# A nanobody against a bacterial DUF5655 domain

This site asks a binder to fit a surface made mostly of loops and crowded with charges of both signs. Arginines and a lysine lie among aspartates and glutamates, with little nonpolar surface beyond prolines and the stems of long side chains. Any polar group buried here gives up water and needs a partner in return.

The target is a bacterial DUF5655 domain-containing protein: MDQNTLFFFNQKPEAIPLYEAFERRLLAELEGVIIQPQKSQITLKNRRVFGAVSFLAARKAKDRPDPYITITLGLNRREGSPRIDQASEPYPGRWTHHLVIGSVEEIDGELMAWVREAFEFAAAKR

The starting nanobody is: QVQLVESGGGLAQAGGSLRLSCAASGRTSSIYAMAWFRQPPGKEREFVAAGRRSDDSTYYADSVKGRFTISRDNAKNTVYLQMNSLKPEDTAVYYCAASTYSGSDKARFYQYWGQGTQVTVSS

Backbone model:
């Protein structure tokens, strides 16, 4: 959508439809999302960072779909869903989750509920 | 491109055990995850268990945790469901499913399905 966002996908244009499907729901369902394309990720924030989109290799190469994007979400809890590819707790009570997305069908109500939870967690930080 | 064949269903008494098998054939290198779903009489299909290839993680529906175990034999492209402490509520048609991209508890993420095997648990 944004020119800087399109440039982020310059070397992987086939992933653009996945990102566009995600961005459309993100902007439709959340107010005050700031999308910040950077060198290695697209940062998602309100007052604070709540997530990112990248090509982070959260699975072994043989297990990554082609194309894919990786969605990263910060929650105040560990989500145990089998859809989570990696999770870590860099600070007590702050869990980083990575999800490899290879199909627009994976951009669904369950994913967007986790995105909203991350958004609200970030908005509530002191 | 992927065919799944379940076996091992049948009749069991409450408290008993059964082991289901699901053999995958065809383009099995494309399989990222395999799962079991079940359809009880008169009810919607529901998730039972899944295993994913990337880290051998396993996931279970709450109703079967501690009683059922999913496992796999990669050399045979076969997944198993060991069902212990069976209850009449476990009566259902059990389906094996495979996904090329997801180990979700949602049936719509699975592209390949077996024809099902009946499990009946009597009191």
């Amino acid at each position: 959508m944004d020119q800087n966002t399109l440039f982020f996908f310059n070397q992987k244009p086939e992933a653009i439809p996945l990102y566009e499907a995600f961005e459309r729901r993100l902007l439709a369902e959340l107010e005050g999302v700031i999308i910040q394309p950077q060198k290695s990720q697209i940062t998602l924030k309100n007052r604070r960072v709540f997530g990112a989109v990248s090509f982070l290799a959260a699975r072994k190469a043989k297990d990554r779909p082609d194309p894919y994007i990786t969605i990263t979400l910060g929650l105040n809890r560990r989500e145990g869903s089998p859809r989570i590819d990696q999770a870590s707790e860099p600070y007590p009570g702050r869990w980083t989750h990575h999800l490899v997305i290879g199909s627009v069908e994976e951009i669904d109500g369950e994913l967007m509920a986790w995105v909203r939870e991350a958004f609200e967690f970030a908005a509530a930080k002191r | 491109q992927v065919q799944l064949v379940e076996s091992g269903g049948g009749l069991a008494q409450a408290g008993g055990s059964l082991r289901l098998s699901c053999a995958a054939s065809g383009r099995t290198s494309s399989i990222y995850a395999m799962a079991w779903f079940r359809q009880p009489p008169g009810k919607e299909r529901e998730f039972v268990a899944a295993g994913r290839r990337s880290d051998d993680s396993t996931y279970y529906a709450d109703s079967v945790k501690g009683r059922f175990t999913i496992s796999r034999d990669n050399a045979k492209n076969t997944v198993y469901l060991q069902m212990n402490s069976l209850k009449p509520e476990d009566t259902a048609v059990y389906y094996c499913a495979a996904s090329t991209y997801s180990g979700s508890d949602k049936a719509r993420f699975y592209q390949y399905w077996g024809q099902g095997t009946q499990v009946t648990v009597s009191s």

Structures and outcomes are all computed, with each change in binding reflecting how a structure predictor scores that variant's interface. Numbering runs sequentially along each chain, without an antibody scheme. Every mutation is made on the incumbent, the best binder so far.

## Round 1: arginine 53 to lysine, tyrosine 59 to threonine

Computed binding goes down sharply. In the incumbent's CDR2, Arg53 forms a salt bridge with target Asp63 and a hydrogen bond to the backbone of target Lys62, while Tyr59 rests on target Pro82. Lysine offers fewer hydrogen-bond donors and threonine less surface. Either could matter, but the variant has no reliable pose to inspect.

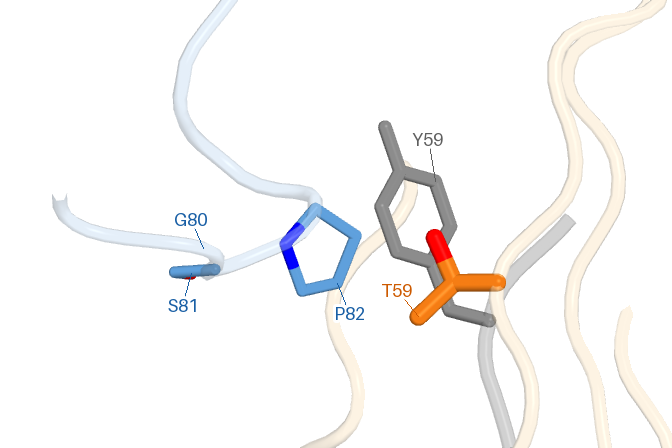
Tyrosine 59 to threonine beside target Gly80, Ser81 and Pro82, with the old side chain gray, the new one orange and target residues blue. Here and below, any dashes link polar atoms that lie close in one sampled model; the text counts only contacts that most of the models share.

## Round 2: serine 104 to threonine, aspartate 105 to serine

The pair ranks far worse. In CDR3, Ser104 lies against target Arg83, and Asp105 sits near the like charge of target Glu110. Removing that repulsion looks helpful on paper, so threonine's branch may be the problem, though the uncertain pose leaves this open.

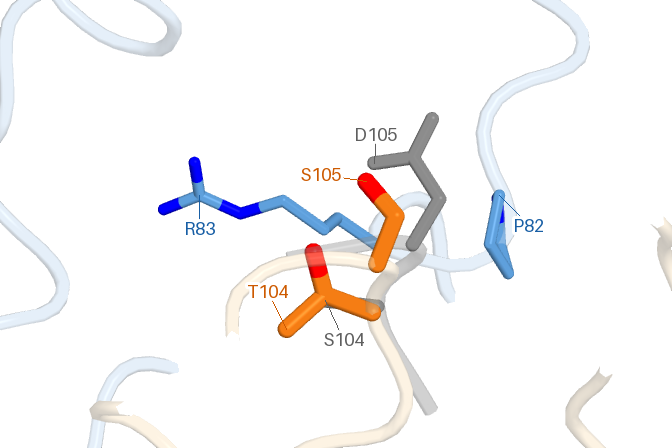
Serine 104 to threonine and aspartate 105 to serine, with target Pro82 and Arg83.

## Round 3: serine 104 to leucine, arginine 108 to histidine

This variant is greatly inferior by the score. Binder Arg108, in CDR3, packs and forms a salt bridge with target Asp108, a pairing that short, mostly neutral histidine is unlikely to keep. Leucine also adds bulk near target Arg83. The model cannot place the variant with confidence.

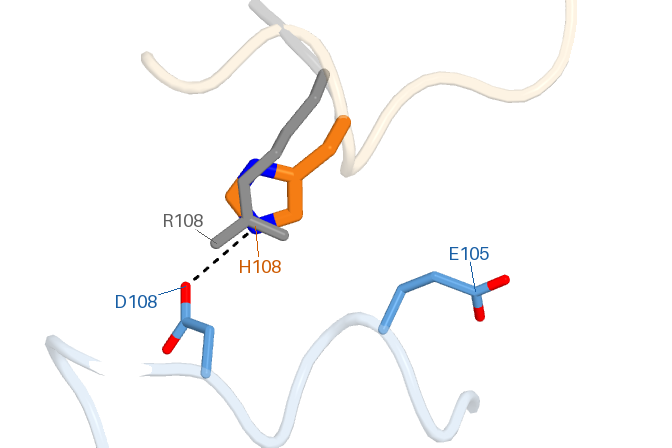
Arginine 108 to histidine, with target Glu105 and Asp108.

## Round 4: tyrosine 32 to glutamine, serine 54 to glutamate

Computed binding drops steeply. Tyr32 in CDR1 hydrogen-bonds to target Arg59 and Asp85 and packs against target Arg59 and Asp63. Glutamine gives up the ring, while glutamate puts an acid where CDR2's Ser54 touches that same Asp63. Both are plausible costs, and no dependable pose emerges.

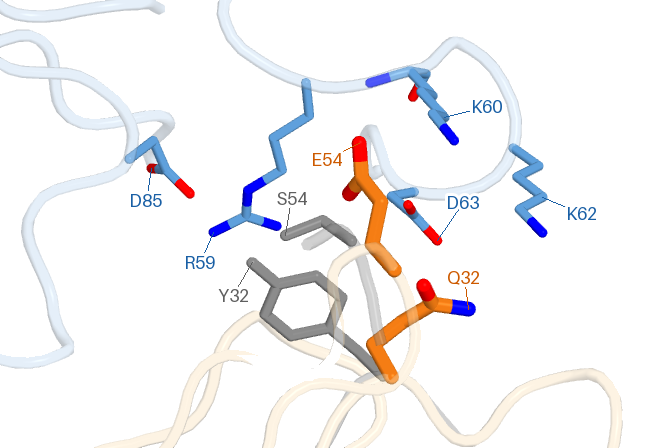
Tyrosine 32 to glutamine and serine 54 to glutamate, overlaid on the earlier design's pose near target Arg59, Lys62, Asp63 and Asp85.

## Round 5: arginine 52 to lysine, serine 104 to arginine

The result ranks much worse, with an unsettled pose. Arg52 in CDR2 bonds to the backbone of target Pro82 and Ile84 and pairs with target Asp85, a spread of partners that lysine would struggle to span. Binder Arg104 would also bring positive charge toward target Arg83.

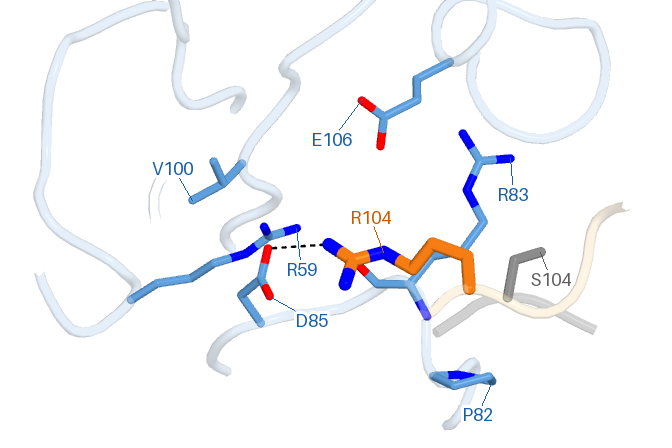
Serine 104 to arginine, with target Pro82, Arg83, Asp85 and Glu106.

## Round 6: tyrosine 32 to phenylalanine, serine 54 to asparagine, serine 104 to proline

Computed binding goes down. The binder loses the hydroxyl that bonds to target Arg59 and Asp85, gains an amide near target Asp63, and has its CDR3 backbone constrained beside target Arg83. Without a trustworthy pose, these effects cannot be separated.

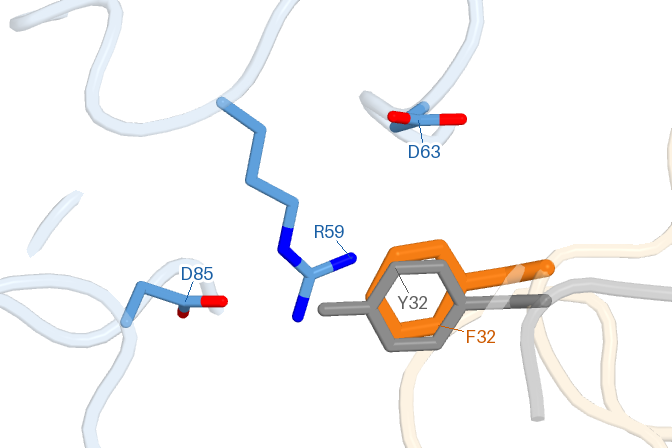
Tyrosine 32 to phenylalanine, with target Arg59, Asp63 and Asp85.

## Round 7: tyrosine 59 to arginine

Alone, this mutation ranks far worse and leaves the pose in doubt. The binder's tyrosine ring covers target Pro82, and a flexible, charged chain probably makes a poor substitute against that nonpolar surface.

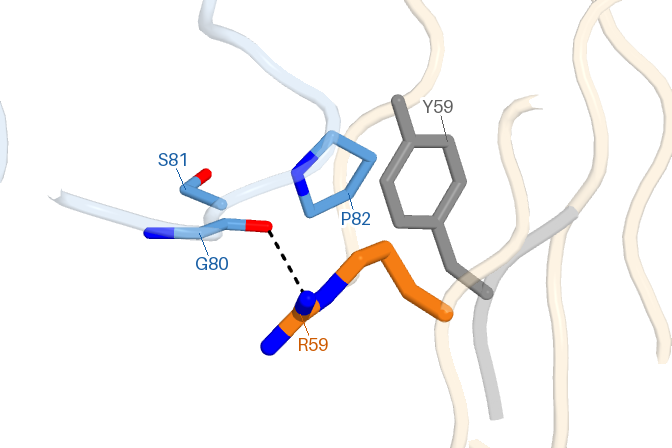
Tyrosine 59 to arginine, with target Gly80, Ser81 and Pro82.

## Round 8: tyrosine 32 to phenylalanine, serine 54 to alanine, phenylalanine 109 to leucine

Computed binding goes up, and this variant becomes the incumbent. Phe32 loses tyrosine's hydrogen bonds but still packs on target Arg59 and Asp63, and Ala54 still touches the latter. Leu109 in CDR3 keeps the contacts with target Arg83, Glu105 and Glu106, while binder Tyr101 gains one with target Pro65. No single mutation can be credited, but the hydroxyl at binder position 32 appears dispensable.

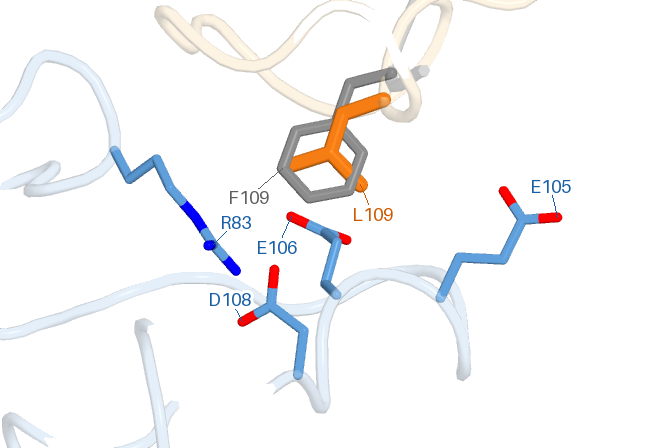
Phenylalanine 109 to leucine, with target Arg83, Glu105, Glu106 and Asp108.

## Round 9: alanine 54 to serine, glycine 103 to alanine

Superior by the score, this pair is carried forward. The restored Ser54 hydrogen-bonds to target Asp63. Ala103 in CDR3 keeps glycine's backbone hydrogen bond with target Arg83 and adds packing on target Pro82. Binder Arg52 gains packing on target Asp85, though binder Arg53 loses its bond to target Lys62. Either mutation could account for the gain.

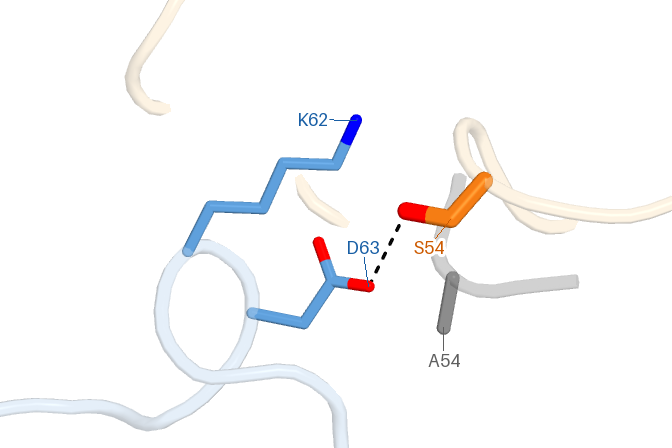
Alanine 54 to serine, with target Lys62 and Asp63.

## Round 10: serine 102 to tyrosine

Computed binding falls a long way. Ser102 in CDR3 only grazes target Arg83 and Glu106. The space may be too small for a ring, although no firm pose confirms a clash.

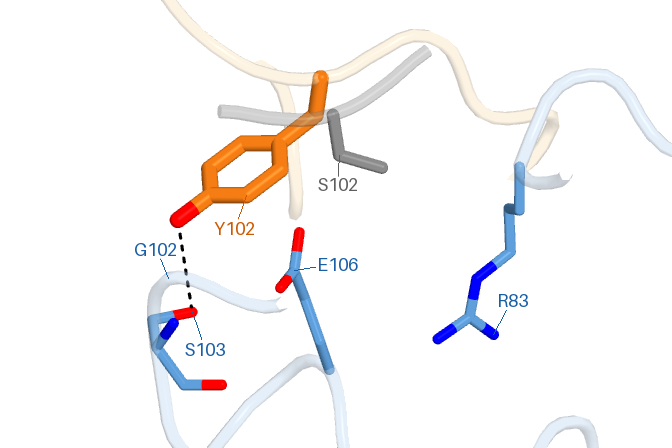
Serine 102 to tyrosine, with target Arg83, Gly102, Ser103 and Glu106.

## Round 11: serine 104 to glutamine

The variant ranks far worse and has no credible pose. This mutation isolates binder position 104, where every replacement so far has been larger than serine and part of a losing variant. The fit against target Arg83 probably leaves little room.

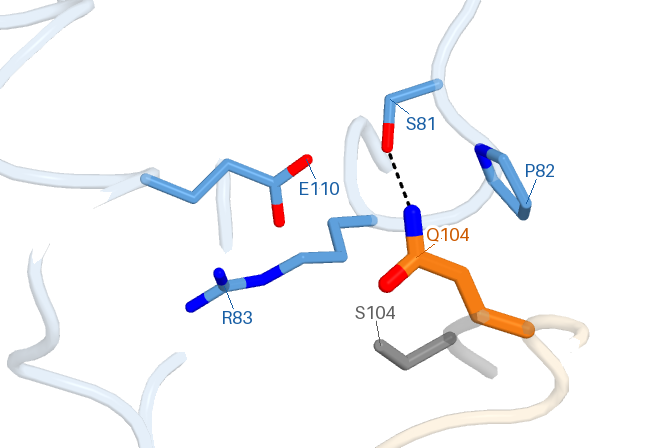
Serine 104 to glutamine, with target Ser81, Pro82, Arg83 and Glu110.

## Round 12: serine 102 to asparagine

This mutation ranks better and takes over as incumbent. Where serine hardly reaches, Asn102 packs on target Arg83 and hydrogen-bonds to its backbone and to target Asp85. A modest increase in size seems to fill the gap. Binder Arg53 regains its bond to target Lys62 and binder Tyr101 touches target Gly102, while binder Ala103 loses its backbone bond and binder Leu109 leaves target Glu106.

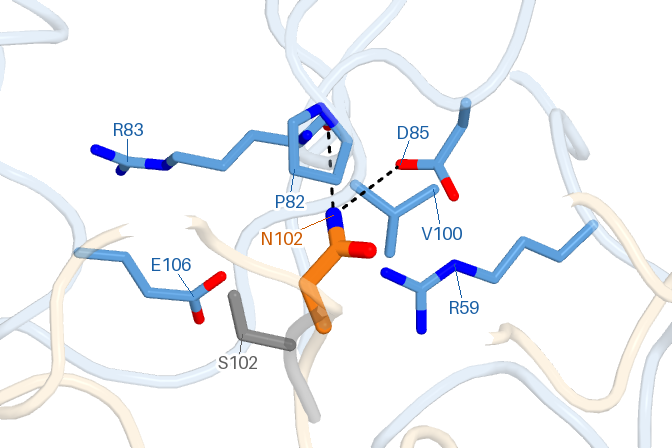
Serine 102 to asparagine, with target Pro82, Arg83, Asp85 and Glu106.

## Round 13: arginine 52 to asparagine, serine 54 to lysine, arginine 108 to lysine

By the score, this set is far inferior. Asparagine is probably too short for Arg52's bonds to target Pro82, Ile84 and Asp85. Lysine may not match binder Arg108, which holds both target Asp108 and the backbone of target Glu105, and binder Lys54 adds bulk by target Asp63. The pose is too uncertain to assign blame.

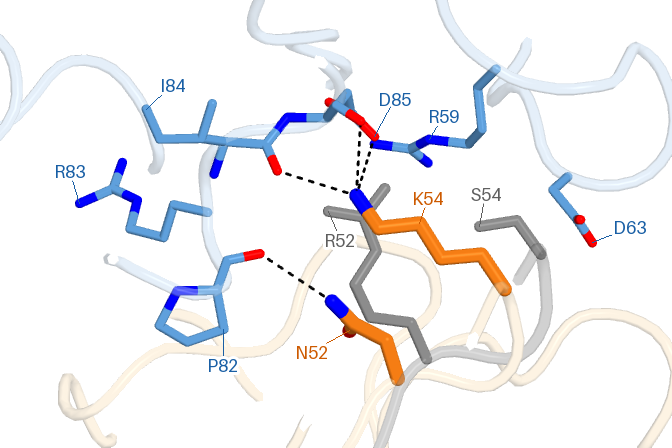
Arginine 52 to asparagine and serine 54 to lysine, with target Asp63, Pro82, Ile84 and Asp85.

## Round 14: tyrosine 59 to tryptophan, asparagine 102 to valine

Computed binding rises, and both mutations are kept. Trp59 retains tyrosine's packing on target Ser81 and Pro82 and adds a hydrogen bond to the backbone of target Gly80. Val102 trades asparagine's hydrogen bonds for packing between target Arg83 and Glu106. Binder Ala103 and Leu109 recover their lost contacts, while binder Arg52 leaves target Asp85 and binder Tyr101 leaves target Gly102. Improved packing may outweigh the lost polar contacts, but neither mutation is tested alone.

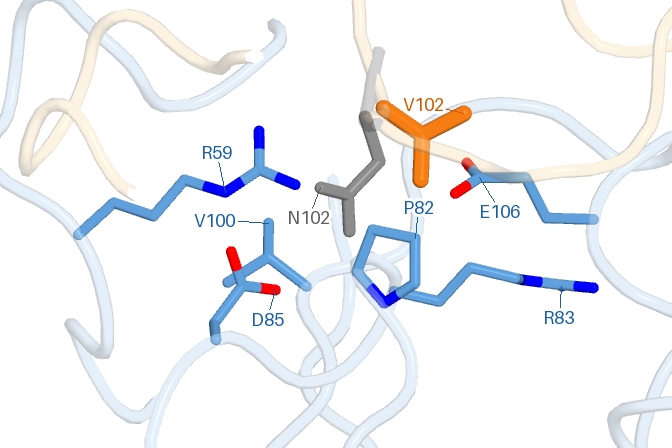
Asparagine 102 to valine, with target Pro82, Arg83, Asp85 and Glu106.

## Round 15: lysine 106 to glycine

Computed binding is essentially unchanged, so the incumbent stays. Lys106 in CDR3 forms a salt bridge with target Glu110, whereas glycine makes no lasting contact. That bridge apparently contributes little.

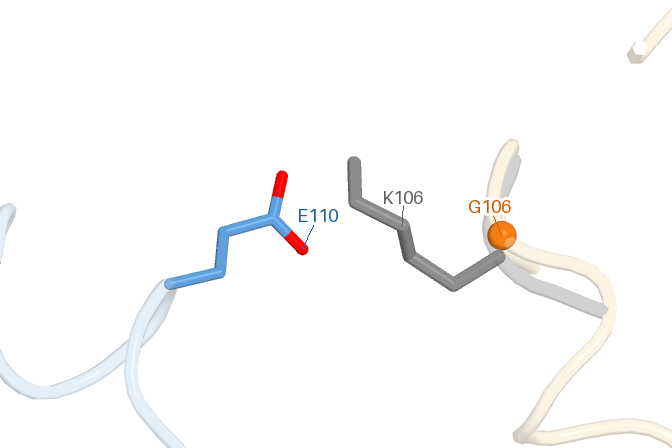
Lysine 106 to glycine, with target Glu110.

## The resulting design

The best design comes from round 14. It ranks far better than the start, has a confidently predicted interface, and differs by Phe32, Trp59, Val102, Ala103 and Leu109.

Its sequence is: QVQLVESGGGLAQAGGSLRLSCAASGRTSSIFAMAWFRQPPGKEREFVAAGRRSDDSTWYADSVKGRFTISRDNAKNTVYLQMNSLKPEDTAVYYCAASTYVASDKARLYQYWGQGTQVTVSS

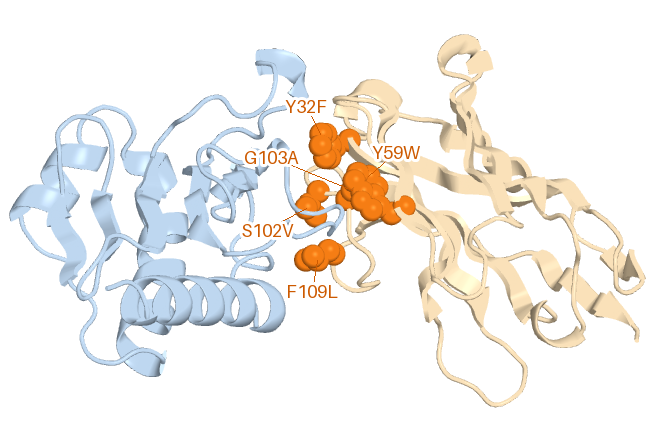
The whole final complex, with the target pale blue, the binder pale orange and side chains that differ from the start as orange spheres.

## What this target wants

The predictions favor close packing and backbone hydrogen bonds along the target's Gly80 to Ile84 stretch. On the binder, that means an aromatic ring at 59, a compact residue such as valine or asparagine at 102, alanine at 103 and serine at 104. Leucine suffices at 109. Binder Tyr101, never mutated, bonds to target Arg59 and Glu105.

Around target Asp63, the favored binder has a ring at 32 and a small side chain at 54. Binder arginines 52, 53 and 108 all bond to target backbone, and the latter two also pair with aspartates. They look worth keeping, though each is only replaced alongside other mutations.

The predictions argue against arginine at binder position 59, a large ring at 102 and extra bulk at 104. Salt bridges vary in worth: computed binding holds up without the one to target Glu110, and the best design does without the one to target Asp85.